Nanobody recognition of a VRR-NUC domain-containing protein

The site on this VRR-NUC domain-containing protein from Sphingomonadaceae posed a problem of mixed chemistry. Acidic and nonpolar side chains shared one helix, beside a strand bearing basic residues, so a binder had to cover a greasy surface without stranding the charges around it.

Target sequence: MAELEAEIEDDVVAWAVLRGWLVRKMVYPGRRGCPDRWFFKAGRLVIIEFKRAITGRLSGNQGRERKRFAEAGWTVHVVDDRDTACMLLEGKPYVRD

Starting nanobody: DVQLVESGGGSVQAGGSLRLSCAASGKTESIDVYGWFRQAPGKEREGVAAGITYSSSKYYADSVKGRFTVSLDNAENTVYLQMNSLKPEDTALYYCAADNFSDPSGRAGGGFAYWGQGTQVTVSS

In silico complex, binder last:
């Protein structure tokens, strides 16, 4: 069965809250492109945008905002699988074979 | 505000089962996640299980996976923890917790905004 963006996101969120992460769903008042999920723990902030495994794409607003965050020194991680997201939250290097 | 009341704790021999209940009242429609935590004497509190209210997503600590099941009854605003194959190591005070991902009122240091008072589970050899 193909994984949906919502299923992956919800699995990661459930995992994160049990490990003490403060998890917030963020929106801008009156502006588009806000990265959806912000994870806080022990002075760390990890920002993740979840995309569908089958056809997921960042919207134009999301892509532009991701670039603005990067120019400000903050990474918005674009993730399409549970294991990658959990590795980011554990602080392990992201490694693909 | 949300109030959480746990029940169903007690004493049981190793290999036995218990079912914990957590009744939620107040602004329960805004809750996004329920969690079960436990704390044994002299140890730090640890996460046991969590369930997302708007999906089927659940997560379990490795130490309880396959033995414990979290479930939610939306009609009763009650979350359950079914605990099977209990071990003496499961002895602890068990807490129900709840959170809203959009509400900034969470506790300092991360974690869940609302907590119950806890229910004791004691597993003897």
């Amino acid at each position: 069965m193909a994984e949906l963006e919502a299923e992956i996101e919800d699995d990661v969120v459930a995992w994160a809250v049990l490990r003490g992460w403060l998890v917030r769903k963020m929106v801008y008042p009156g502006r588009r492109g806000c990265p959806d999920r912000w994870f806080f723990k022990a002075g760390r902030l990890v920002i993740i945008e979840f995309k569908r495994a089958i056809t997921g794409r960042l919207s134009g607003n999301q892509g532009r905002e991701r670039k603005r965050f990067a120019e400000a020194g903050w990474t918005v991680h674009v993730v399409d699988d549970r294991d990658t997201a959990c590795m980011l939250l554990e602080g392990k290097p992201y490694v693909r074979d | 505000d949300v109030q959480l009341v746990e029940s169903g704790g007690g004493s049981v021999q190793a290999g036995g089962s218990l079912r914990l209940s957590c009744a939620a009242s107040g602004k329960t429609e805004s809750i996004d996640v329920y969690g079960w935590f436990r704390q044994a004497p002299g140890k730090e509190r640890e996460g046991v299980a969590a369930g997302i209210t708007y999906s089927s997503s659940k997560y379990y600590a490795d130490s309880v996976k396959g033995r414990f099941t979290v479930s939610l009854d939306n009609a009763e605003n009650t979350v359950y923890l079914q605990m099977n194959s209990l071990k003496p190591e499961d002895t602890a005070l068990y807490y129900c917790a709840a959170d809203n991902f959009s509400d900034p009122s969470g506790r300092a240091g991360g974690g869940f905004a609302y907590w119950g008072q806890g229910t004791q589970v004691t597993v003897s050899s």

All structures and outcomes here were computed, and no affinity was measured. Numbering runs sequentially along each chain rather than by an antibody scheme. Each candidate was made from the best design so far, called the parent, and compared with it. Every edit was to the nanobody.

Candidate 1. Y54K/S55D altered CDR2, where Y54 hydrogen-bonded to target R37 and S55 packed and hydrogen-bonded against target D10. Predicted affinity diminished versus the parent. No reliable binding pose emerged. Each edit may have set like charges together, lysine near R37 and aspartate near D10, but their effects were not separated.

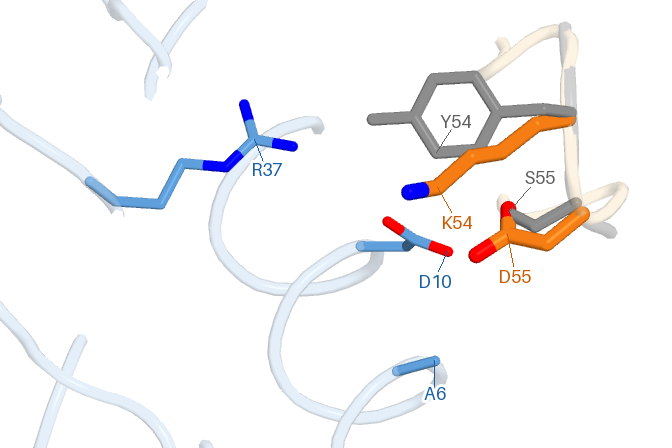
Y54K/S55D, overlaid on the parent's pose near target D10 and R37, with old side chains gray, new ones orange and target residues blue. Here and below, any dashes link polar atoms that lie close in one sampled model; only those that persist from model to model count as bonds in the text.

Candidate 2. F101Y added a hydroxyl to a CDR3 ring that lay against target V13, V17 and V23, while the residue's backbone hydrogen-bonded to that of target K25. In binding, the edit presumably made the nanobody inferior to the parent. The complex could not be modelled with confidence, suggesting that this nonpolar patch offered the hydroxyl too little room or no partner.

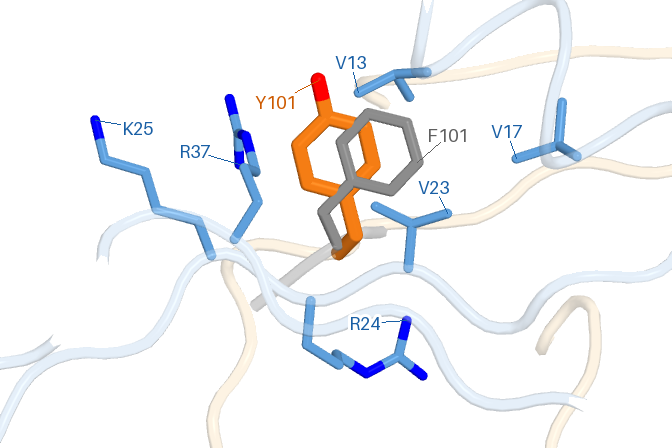
F101Y among target V13, V17, V23 and K25.

Candidate 3. D99Y replaced the CDR3 aspartate that formed a salt bridge with target R24. The computed result for binding was a loss relative to the parent. The variant found no convincing pose, probably because a bulky neutral ring could not stand in for a compact carboxylate facing arginine.

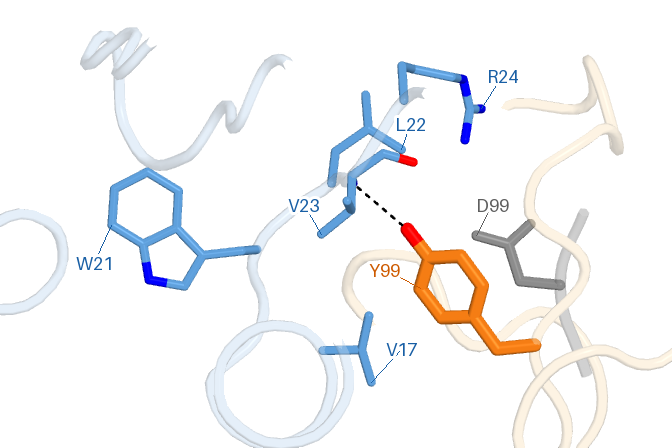
D99Y near target V23 and R24.

Candidate 4. S55R/F101I/G109L changed the serine bonded to target D10, the ring on the target's valines, and a CDR3 glycine with no stable contact. The prediction placed it below the parent, and its position on the target became uncertain. Isoleucine, though nonpolar, may not have filled the space of a flat ring, but the other edits could also have been responsible.

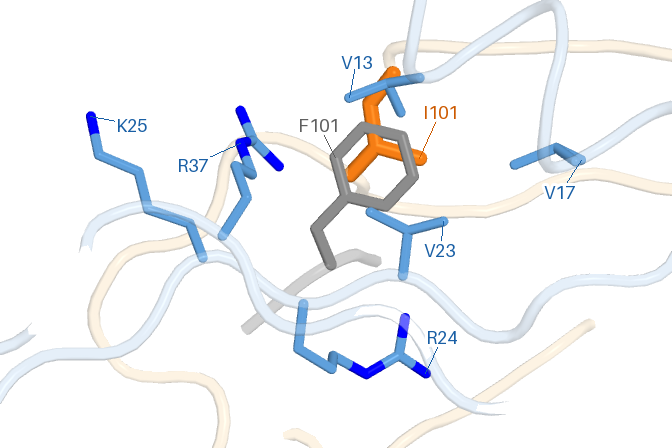
F101I facing target V13, V17 and V23.

Candidate 5. G110Q gave a side chain to a CDR3 glycine that only grazed target G20. The change seemed to do essentially nothing to predicted binding. Glutamine brushed target V17 and G20, apparently too lightly to matter, and the parent was kept.

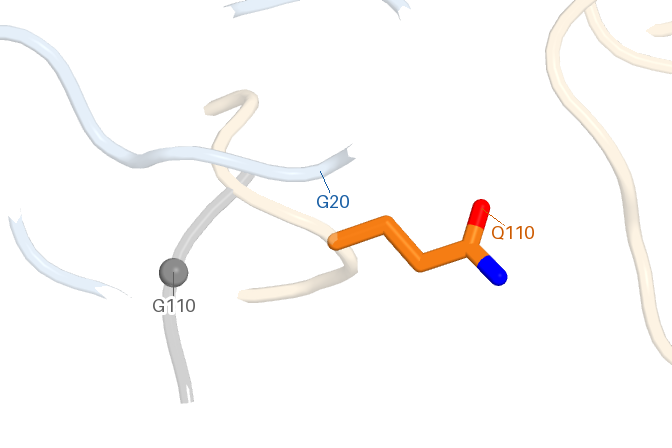
G110Q beside target G20, with the parent overlaid on the new pose.

Candidate 6. F101T/P104S exchanged the ring on the target's valine patch and a CDR3 proline that had no lasting contact. According to the structural model, the pair decreased binding. No dependable pose was obtained. A small polar threonine would plausibly leave the patch exposed, although losing proline might also have loosened the loop.

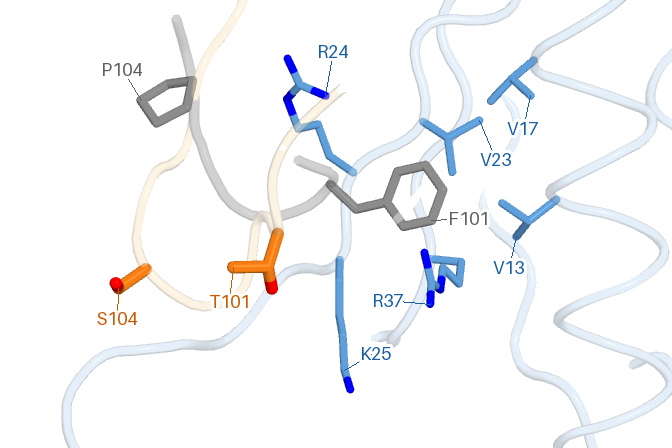
F101T/P104S, overlaid on the parent's pose near target V13, V17 and V23.

Candidate 7. I52L/D103S/S105R spanned two loops. In CDR2, I52 packed against target D10 and A14; in CDR3, D103 skimmed target R24 and S105 made no regular contact. Predicted affinity improved over the parent, and all three edits were carried forward. L52 packed only on D10, S103 still skimmed R24, and R105 remained free. Binder S57 lost its packing on target D11, and binder Y59 its hydrogen bond to target R19. The contacts did not explain the gain.

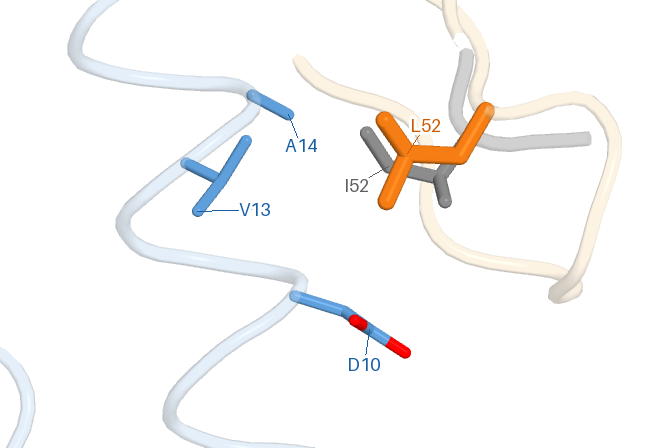
I52L beside target D10, V13 and A14.

Candidate 8. F112M put a flexible thioether in place of a CDR3 ring resting on target V17. This presumably made the nanobody a far better binder than the parent, and it became the new parent. M112 still packed on V17, now joined by V33 of the binder's CDR1, while binder Y59 reached target Y94. The slimmer, pliable side chain may have let the surfaces settle closer together.

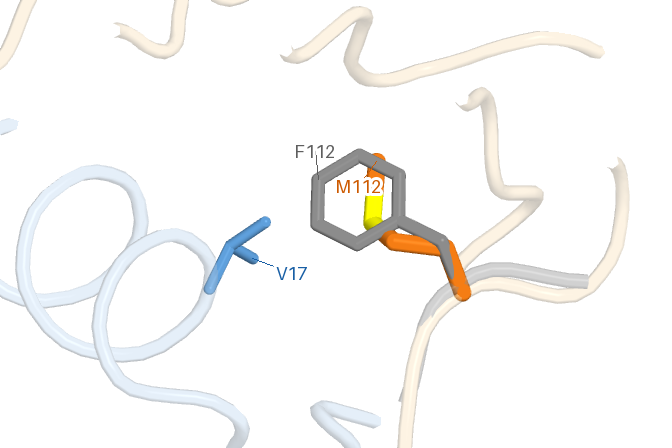
F112M against target V17.

Candidate 9. Y54R/S55A/G106D replaced the CDR2 hydrogen-bond partners of target R37 and D10, along with a CDR3 glycine at the edge of target R24. The modelled result was a large loss of binding relative to the parent. Neither R54 nor D106 held a contact, A55 scarcely reached D10, and binder V33 left target V17. Losing both hydrogen bonds was a likely cause.

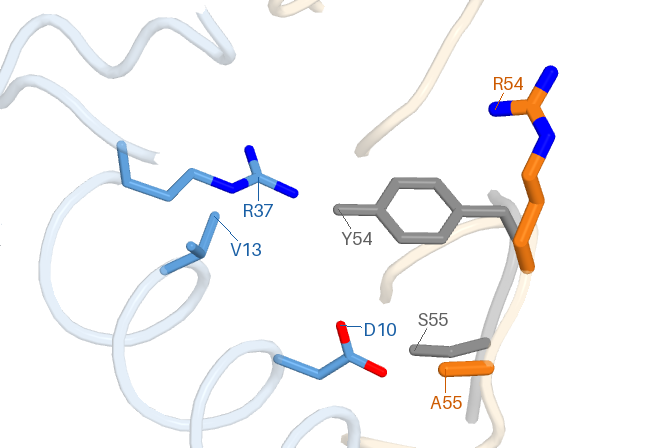
Y54R/S55A near target D10, V13 and R37.

Candidate 10. Y54D substituted an acid for the tyrosine bonded to target R37. The calculation placed its binding below the parent's. D54 lay close to the like charge of target D10 and made no bond to R37. Binder F37 gained packing on target L18, but binder V33 and S57 lost theirs on target V17 and D10. With opposite target charges nearby, this position seemed to suit a long, neutral hydrogen-bonding group better than either charge.

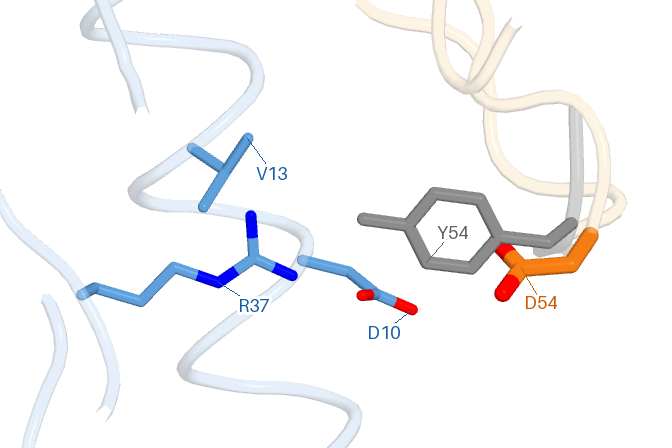
Y54D near target D10, V13 and R37.

Candidate 11. V33A/G111N shortened the CDR1 valine packed on target V17 and enlarged a CDR3 glycine in faint contact with target G20 and L22. The change seemed to help predicted binding, and both edits were kept. A33 now only brushed V17, while N111 hydrogen-bonded to the backbone of target V17 and W21 and packed on G20 and W21. Binder A50, L52 and Y59 gained packing on target V17, V13 and V95, respectively. An amide is well suited to exposed backbone at a helix end, though the trimmed valine may have contributed too.

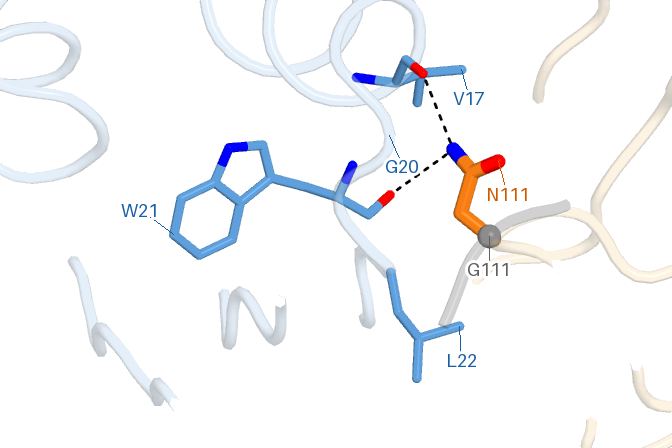
G111N beside target V17, G20, W21 and L22.

Candidate 12. F101Y/S103G revisited the CDR3 ring, which now touched target R24 and R37 as well as the valines, and changed the serine skimming R24. According to the model, binding decreased sharply. No credible pose remained. The hydroxyl was the likelier culprit, since F101Y alone had also cost the pose.

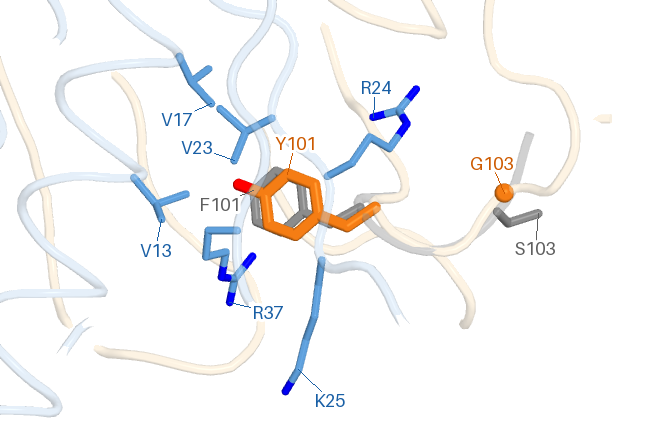
F101Y/S103G near target V13, V17, V23, R24 and R37.

Candidate 13. Y59L/D99S/F101K altered the salt bridge to target R24, the ring on the valine patch, and a CDR2 tyrosine. That tyrosine packed on target A14, W15, L18, Y94 and V95 and hydrogen-bonded to the V95 backbone. Predicted affinity fell far below the parent's, and no pose could be trusted. Lysine would be a poor match for valines flanked by arginines, but three major contacts had changed at once.

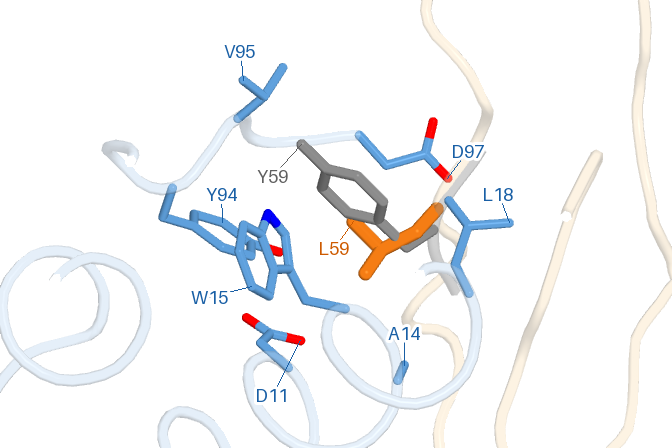
Y59L among target A14, W15, L18, Y94 and V95.

Candidate 14. S102P replaced a CDR3 serine that made only glancing contact with target K25. The edit presumably left the nanobody a much weaker binder than the parent. The model no longer settled on a pose. Proline restricts backbone angles and lacks an amide hydrogen, so it may have disrupted the neighbouring backbone bond between binder F101 and target K25.

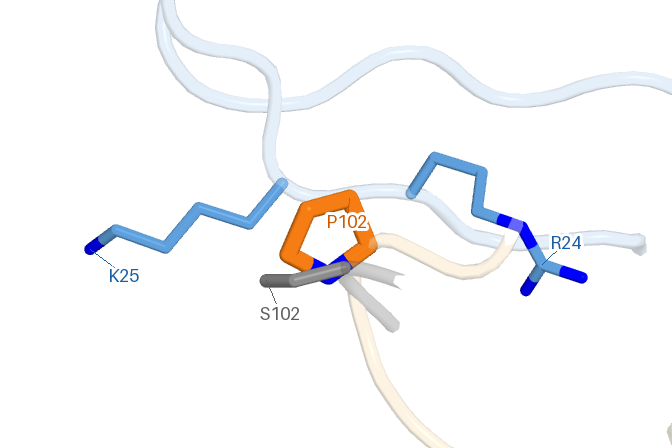
S102P beside target R24 and K25.

Candidate 15. L52V/D99E shortened the leucine packed on target D10 and V13 and lengthened the acid paired with target R24. The computed result was a large loss of binding against the parent. E99 kept the salt bridge, but V52 touched only D10, and binder Y59 lost its contacts with target Y94 and V95. Either change in length might have shifted the nanobody; preserving the charge pair was not enough.

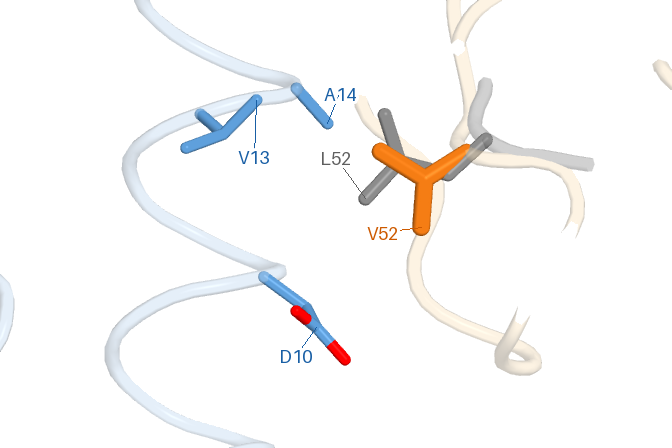
L52V beside target D10, V13 and A14.

Candidate 16. L52M/Y59N/S103P changed the leucine on target D10 and V13, the tyrosine spanning the target's helix and its Y94 and V95, and the serine near target R24. The prediction placed it far below the parent. M52 added packing on target A14, while P103 held no contact. N59 stayed on the helix and hydrogen-bonded to target R19 but missed Y94 and V95, and binder framework residue K65 lost its salt bridge to target D97. Weaker engagement of the target's C-terminal loop was a plausible cause, although the edits were not tested singly.

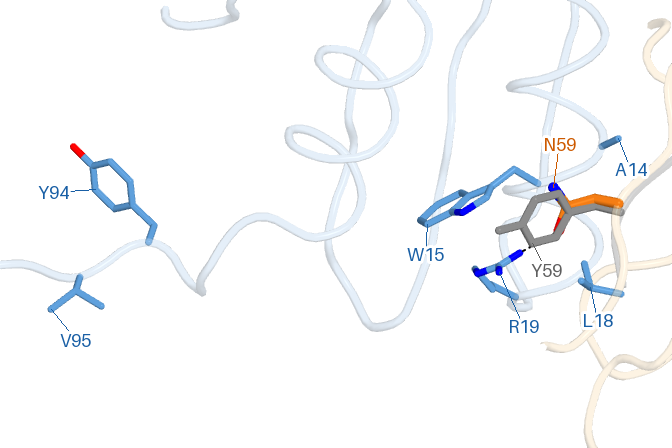
Y59N near target A14, W15, L18, R19, Y94 and V95.

The best design was candidate 11, carrying V33A/I52L/D103S/S105R/G111N/F112M. It was predicted to bind far better than the starting nanobody, with moderate confidence in the modelled interface.

Final nanobody: DVQLVESGGGSVQAGGSLRLSCAASGKTESIDAYGWFRQAPGKEREGVAAGLTYSSSKYYADSVKGRFTVSLDNAENTVYLQMNSLKPEDTALYYCAADNFSSPRGRAGGNMAYWGQGTQVTVSS

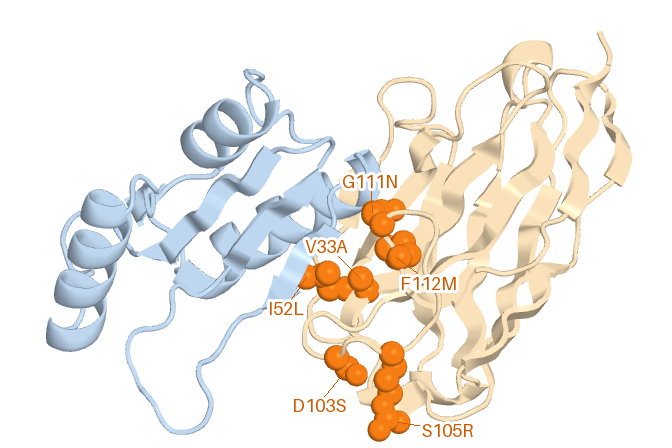
The final complex, with the target pale blue, the binder pale orange and side chains that differ from the start as orange spheres.

The predictions favored nonpolar cover for the middle of this site: phenylalanine at binder position 101 on target V13, V17 and V23, flexible methionine at 112 on V17, and leucine at 52 on D10 and V13. At the rim they favored aspartate at 99 for target R24, neutral hydrogen-bonding Y54 and S55 for target R37 and D10, and S57 for target D11. Binder Y59 linked the target's helix to its C-terminal loop, where binder K65 paired with D97. Asparagine at 111, tested only with alanine at 33, bonded to the target backbone at the helix end.

The clearest things to avoid, by prediction, were a hydroxyl on the ring at 101, an acid at 54, tyrosine in place of the acid at 99, and proline at 102. Other replacements at 101, bases at 54 and smaller residues at 59 were also disfavored, though only ever alongside other edits.